Side-chain replacements in an antibody Fv against an Absicoccus DUF3284 protein

Target, a DUF3284 domain-containing protein from Absicoccus (possibly a single domain): MEIQMKLKVSAHDFYTLLIQSLINDIQNVTHHTITEQELLGYRYKKKSTQRKGSMIKVHVKKLLPDQEYLVHFTTSIDKSILHYQLTSIDEKHCLVTYTEEYSRFDQQELPASSLRAQKRRAKKMIKAIEQSIIKNSKSKQ

Starting Fv, numbered sequentially along each chain: VH: QVKLVQSGAEVKKPGASVKVSCKASGYTITKHAFAWVRQAPGQGLEWIGEIIPVVDHTNYAQKFQGRATMTADTSTSTVYMELSSLRSEDTAVYYCARRILGSNSLGVWGQGTTVTVSS VL: DIQMTQSPSSLSASVGDRVTITCQASQDIRKYLNWYQQKPGKAPKLLIYYTSYLHSGVPSRFSGSGSGTDYTFTISSLQPEDIATYYCQQKIGTRSTFGGGTKVEIK

Modelled complex:
């Protein structure tokens, strides 16, 4: 599925939050300090909060500052590919093109209702990220 | 497989306007941005501006503010650049070029449109 | 708008030589720099994006580096088919600027 959203935050601020979230996730799971320069190609595993006893393999596939963020999530039964493409509109606005590709290894196709739910969750998540950035910007002032 | 096909050569007089088209064959234009770049005879590349069709947003180089107007027609997968108040210095080959949203580089280029401004 | 100063304006080199072209920006462009090749009578062709990433199908003899205001494009071993004019381009914000170009010829 794919969505496009015009946001009231810069591409730089949105990308910075994505990177901070990725660094925090790695540090919380692995207990290692990691720098942005070490993220590309990084692999780690974490426990699923959705399925007890399941592990999620995370692979950072592409990072292009302020432009592109691509991460693969793999479990024993499925794979998710999360792709952010950020386009500057002006100094305070960006366009986010977000793609999430989901597949099961048993090759069952997903129903159309699952696609609509996936889009709704993605829009809500991206809006929450935008609001978090706006809130943090106001607290610094 | 992406191809940008531009409109044909134009000859114009000073003070006139020219409108160049750029058709993106085989896909919709809502996932891309389109730049216009010109090259005067024997000179380098000059960035004029860009359009982001999905949000109908344009950015122009300072030199072209007020003279260049870029539009997009998503139904025909065509972008346009109009340059007004033409001068002899505007004689150039005009290129359209495409970038994927989330990219700052121009990976696909049209063949160019020669615009000649002469008295 | 950000000024891009490209050097040299032209050069001649022998087949097999290492060729180096530089671009200097009037302010920090944070590696948002692309390199293009243009042969006479043809549209430009993207070679390198984001300072150092090779575009698909571009030979490995082409490379780029730099940061801040100073950027370098290198051909490790010049080939006859590399005769062209090369341009840098910055796109840190919503506006873009090309360098003046470097014409590369074979001695």
């Amino acid at each position: 599925m794919e969505i496009q959203m015009k946001l009231k935050v810069s591409a730089h601020d949105f990308y910075t939050l994505l990177i901070q979230s990725l660094i925090n996730d790695i540090q919380n799971v692995t207990h290692h300090t990691i720098t942005e320069q070490e993220l590309l190609g990084y692999r780690y595993k974490k426990k699923s909060t959705q399925r007890k006893g399941s592990m999620i393999k995370v692979h950072v596939k592409k990072l292009l500052p302020d432009q592109e963020y691509l991460v693969h999530f793999t479990t024993s039964i499925d794979k998710s590919i999360l792709h952010y493409q950020l386009t500057s509109i002006d100094e305070k606005h960006c366009l986010v093109t977000y793609t999430e590709e989901y597949s099961r290894f048993d090759q069952q196709e997903l129903p159309a209702s699952s696609l609509r739910a996936q889009k709704r969750r993605a829009k809500k998540m991206i809006k929450a990220i935008e609001q978090s950035i706006i809130k943090n910007s106001k607290s610094k002032q | 497989q992406v191809k940008l096909v531009q409109s044909g050569a134009e000859v114009k007089k000073p003070g006139a306007s020219v409108k160049v088209s750029c058709k993106a064959s085989g896909y919709t234009i809502t996932k891309h941005a389109f730049a216009w770049v010109r090259q005067a005879p024997g000179q380098g590349l000059e960035w004029i501006g860009e359009i982001i069709p999905v949000v109908d947003h344009t950015n122009y180089a300072q030199k072209f503010q007020g003279r260049a107007t870029m539009t997009a027609d998503t139904s025909t997968s065509t972008v346009y650049m109009e340059l007004s108040s033409l001068r002899s210095e505007d004689t150039a080959v005009y290129y359209c070029a495409r970038r994927i949203l989330g990219s700052n580089s121009l990976g696909v280029w049209g063949q160019g449109t020669t615009v000649t401004v002469s008295s | 708008d950000i000024q891009m100063t490209q050097s040299p304006s032209s050069l001649s080199a022998s087949v097999g030589d290492r060729v180096t072209i530089t671009c200097q920006a009037s302010q920090d462009i944070r590696k948002y720099l692309n390199w293009y090749q243009q042969k006479p009578g043809k549209a430009p062709k993207l070679l390198i994006y984001y300072t150092s990433y090779l575009h698909s199908g571009v030979p490995s003899r082409f490379s780029g580096s730099g940061s801040g205001t100073d950027y370098t494009f290198t051909i490790s071993s010049l080939q006859p088919e590399d005769i062209a004019t090369y341009y840098c381009q910055q796109k840190i914000g919503t506006r873009s600027t090309f360098g003046g170009g470097t014409k590369v010829e074979i001695k």

All structures and binding outcomes here were computed rather than measured.

The first round tried VL R30N in CDR-L1. Relative to the reference (the best design so far), it was predicted to weaken the association. Arginine had made a salt bridge with target D66 and a hydrogen bond with target H12, whereas the shorter, neutral asparagine held no lasting contact, probably lacking the reach and charge.

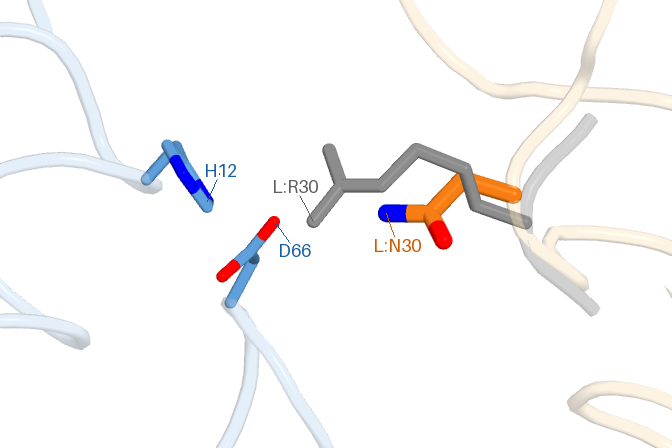
VL R30N near target H12 and D66, with the old side chain gray, the new one orange and target residues blue. Each close-up shows one of several predicted models, with close polar atoms joined by dashes; some don't hold up in repeat predictions, and the text doesn't count them.

VH V55P in CDR-H2 was a large predicted loss for binding. Proline lay against target K6 and I89 just as valine had, but the backbone hydrogen bonds from VH T30 to target Q4 and from VH G102 to target T87 disappeared. The rigid ring may have shifted the neighboring loops.

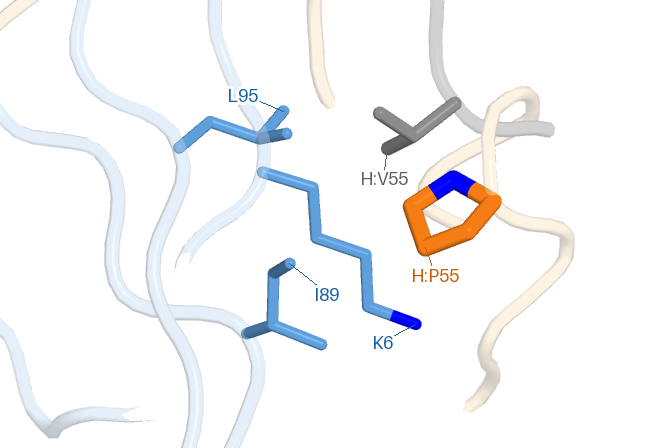
VH V55P with target K6, I89 and L95.

There was reason to expect that VL Y53M in CDR-L2 left binding about the same. Tyrosine had only grazed target L63 and L64, and methionine grazed L64, so little was at stake. The starting design remained the reference.

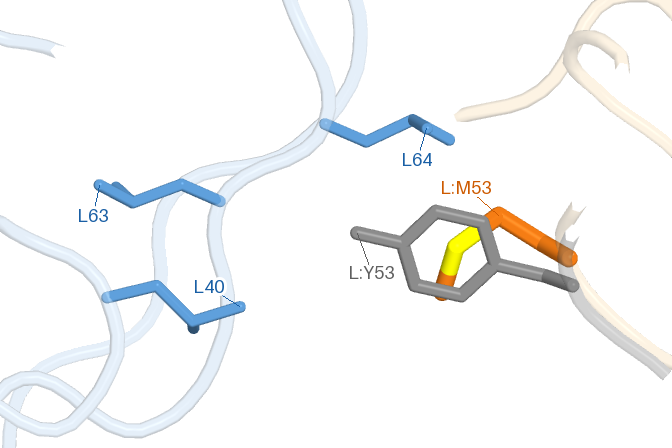
VL Y53M with target L40, L63 and L64.

Relative to the reference, VH G102E in CDR-H3 was predicted to weaken the association greatly. Glycine had hydrogen-bonded through its backbone to target T87. The glutamate variant could not be placed reliably, so any explanation is tentative, but a bulky acid may fit poorly near target E68.

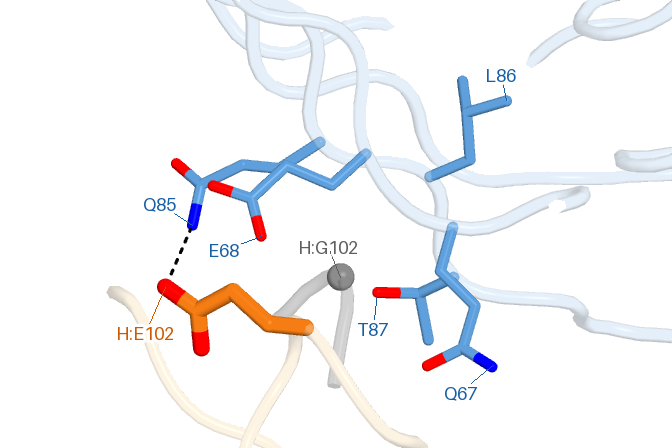
VH G102E with target Q67, E68, Q85 and T87.

VL G93F/T94V in CDR-L3 was a predicted gain and became the reference. Glycine had made no steady contact, while phenylalanine spread across target S88, D90 and E91. Valine kept only S88 from threonine's contacts with target S88, I89 and D90, and VH N104 lost its hydrogen bond to target Q67. The added aromatic surface is a plausible cause, but neither replacement was tried alone.

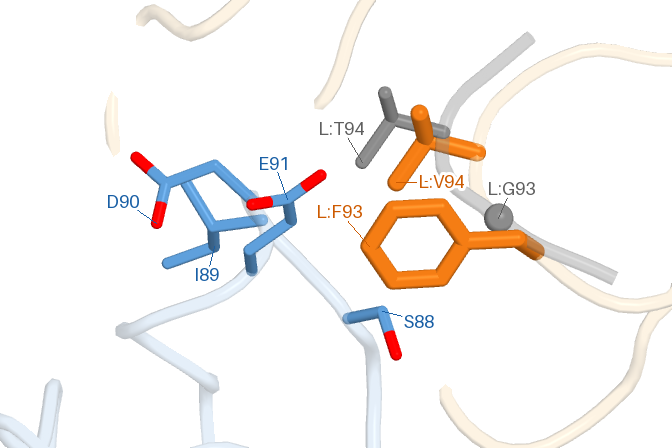
VL G93F/T94V with target S88, I89, D90 and E91.

There was reason to expect that VL Y32R in CDR-L1 made binding stronger, and it was carried forward. Arginine kept tyrosine's hydrogen bond to the backbone of target P65, gave up its packing against target Q67, and formed a salt bridge with target D66. VL Y49, Y50 and Y53 also gained contacts with target K62, Q67 and L64, respectively, so the benefit may have come from how the whole light chain settled.

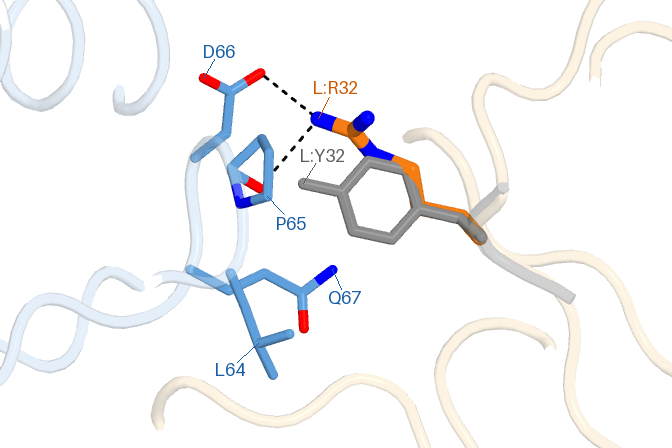
VL Y32R with target L64, P65, D66 and Q67.

Relative to the reference, VH A33P in CDR-H1 was predicted to strengthen the association, and it too was kept. Alanine had no steady contact, and proline merely brushed target T87. Around it, VH K31 gained a backbone hydrogen bond to target Q4, VH I52 met target I89, and VH L101 packed against target Q85, while VH L101 and G102 lost their hold on T87. Proline probably acted indirectly, by shaping the loop.

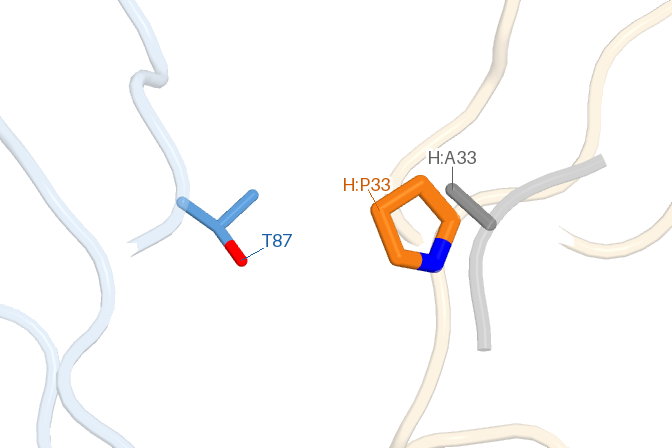
VH A33P with target T87.

VH S103Q in CDR-H3 was roughly binding-neutral in the prediction and was not adopted. Serine had skimmed target Q67. The longer glutamine also came near target K62, L64 and E68, but engaged none of them firmly.

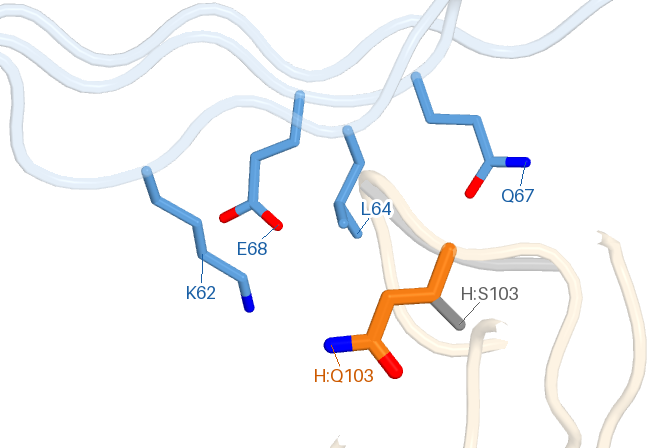
VH S103Q with target K62, L64, Q67 and E68.

There was reason to expect that VL R32H made binding weaker. Histidine hydrogen-bonded to and rested against target Q67, but lost arginine's links to target P65 and D66. VL Y50 also lost contact with Q67. The shorter, mostly neutral ring apparently made a poor trade.

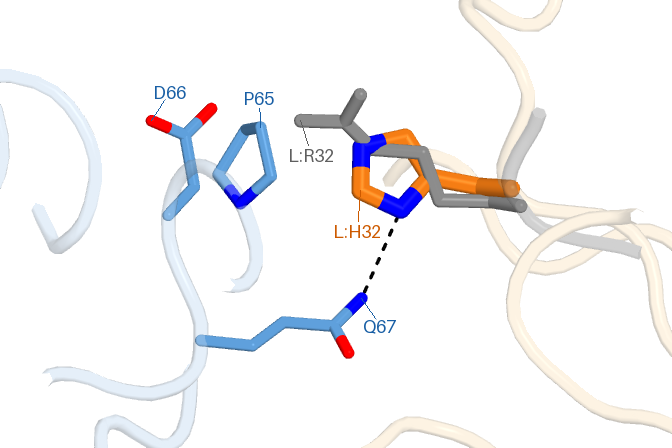
VL R32H with target P65, D66 and Q67.

Relative to the reference, VH G102S/VL Y50G was predicted to weaken the association sharply. Serine pressed against target E68 and Q85, which glycine had only brushed, and VH L101 lost its backbone hydrogen bond to Q85. In CDR-L2, removing the tyrosine ring reduced its coverage of target L64, P65 and Q67 to a faint touch on L64. Either replacement could have been responsible.

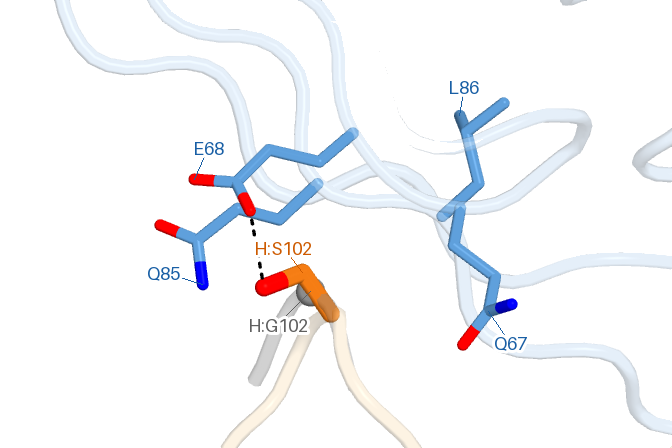
VH G102S with target Q67, E68, Q85 and L86.

VH L101K/VL R30S was a large predicted loss. Lysine still lay against target Q85 but lacked leucine's backbone hydrogen bond to it, and serine gave up what was by then a marginal contact with target D66. VH K31 lost its bond to target Q4, although VH G102 and N104 gained backbone bonds to target Q85 and Q67. A charge may suit the leucine site poorly, but the two effects could not be separated.

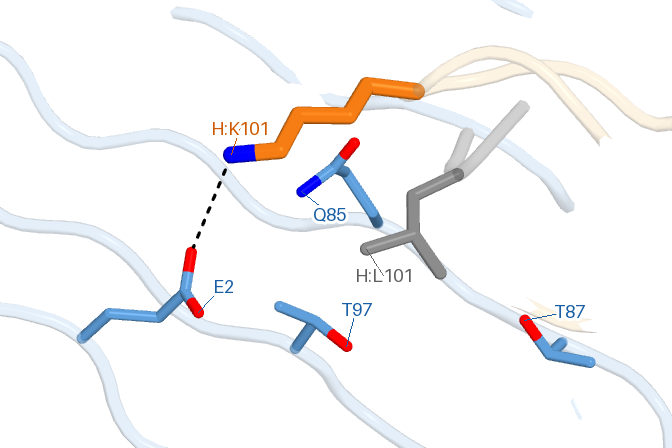
VH L101K with target E2, Q85, T87 and T97.

There was reason to expect that VH V54T in CDR-H2 made binding neither stronger nor weaker. Threonine, similar in shape to valine, kept the contact with target L95 and added a hydrogen bond to target Q4. That bond may only have repaid the cost of taking a hydroxyl out of water. Valine stayed.

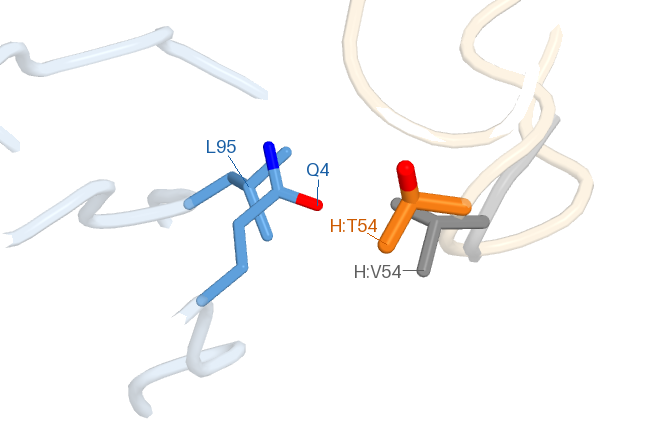
VH V54T with target Q4 and L95.

Relative to the reference, VH G102N was predicted to weaken the association. Asparagine made closer contact than glycine with target E68 and Q85 and formed a backbone hydrogen bond to Q85, while VH L101 lost its own. Serine had been accompanied by the same loss, and glutamate had also fared badly, which suggests this loop needs glycine's small size or backbone freedom.

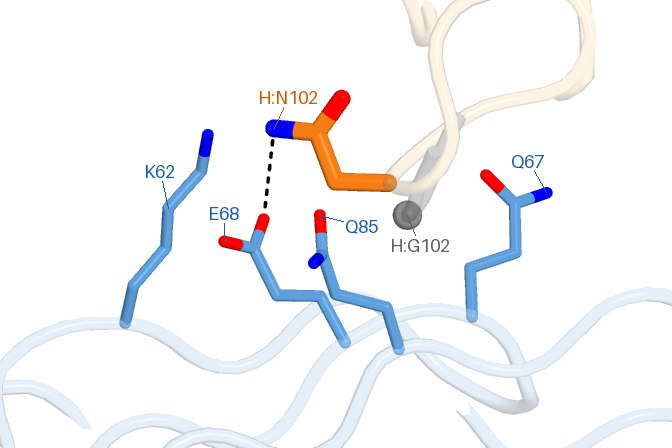
VH G102N with target K62, Q67, E68 and Q85.

VL R32N was about binding-neutral in the prediction, so arginine stayed. Like histidine, asparagine exchanged the links to target P65 and D66 for a hydrogen bond to target Q67, and VL Y50 again lost that residue. This time VH N104 regained its backbone bond to Q67, which may have compensated. The salt bridge therefore seemed dispensable, and charge alone could not explain this position.

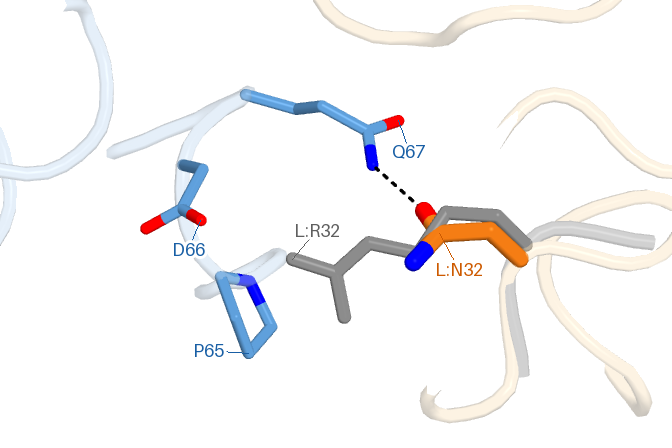
VL R32N with target P65, D66 and Q67.

There was reason to expect that VL V94R made binding weaker. Valine had rested against target S88, whereas arginine found no steady partner despite the nearby target D90. Neighboring VL F93 also lost its contacts with target S88, D90 and E91, so the long side chain probably unseated the loop.

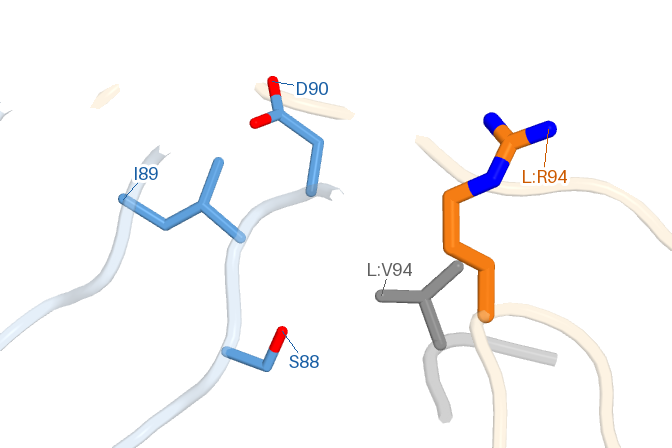
VL V94R with target S88, I89 and D90.

The best design overall carried VH A33P and VL Y32R/G93F/T94V. It was predicted to bind far better than the start, with a confidently modelled interface.

Final Fv: VH: QVKLVQSGAEVKKPGASVKVSCKASGYTITKHPFAWVRQAPGQGLEWIGEIIPVVDHTNYAQKFQGRATMTADTSTSTVYMELSSLRSEDTAVYYCARRILGSNSLGVWGQGTTVTVSS VL: DIQMTQSPSSLSASVGDRVTITCQASQDIRKRLNWYQQKPGKAPKLLIYYTSYLHSGVPSRFSGSGSGTDYTFTISSLQPEDIATYYCQQKIFVRSTFGGGTKVEIK

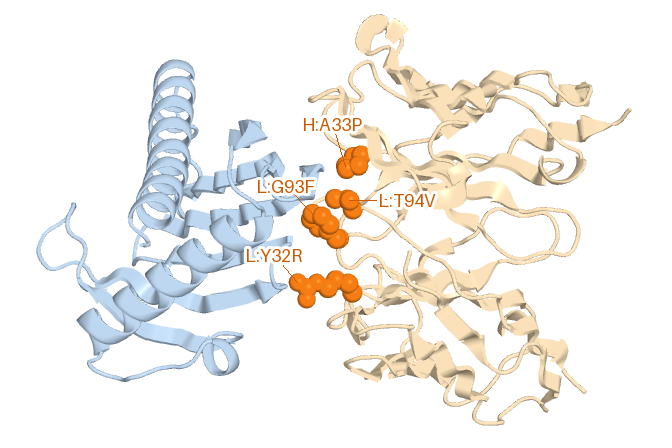
The final complex, with the target pale blue, the binder pale orange and side chains that differ from the start as orange spheres.

The predictions favor a binder that covers the exposed hydrophobic residues on this target's strands and secures their edges with polar contacts. On VH, nonpolar I52, V54 and V55 cover target I89, L95 and K6, while H57 bonds to the backbone of target I89. VH K31 supplies a positive charge for target E2 and a backbone bond to target Q4, VH L101 holds target Q85, and proline at VH 33 appears to support the arrangement.

On VL, tyrosines at 49, 50 and 53 cover target K62, L64, P65 and Q67, though methionine was tolerated at 53 early on. Arginine at VL 32 suits target P65 and D66, with asparagine about as good, and arginine is worth keeping at VL 30. Phenylalanine at VL 93 paired with a compact valine at 94 suits the stretch from target S88 to E91.

The predictions argue against replacing VH G102, and against proline at VH 55, histidine at VL 32 or arginine at VL 94. VH L101 and VL Y50 are also best left alone, although they were only changed in paired replacements. Extra polar contacts at VH 54 and 103 offered no predicted benefit.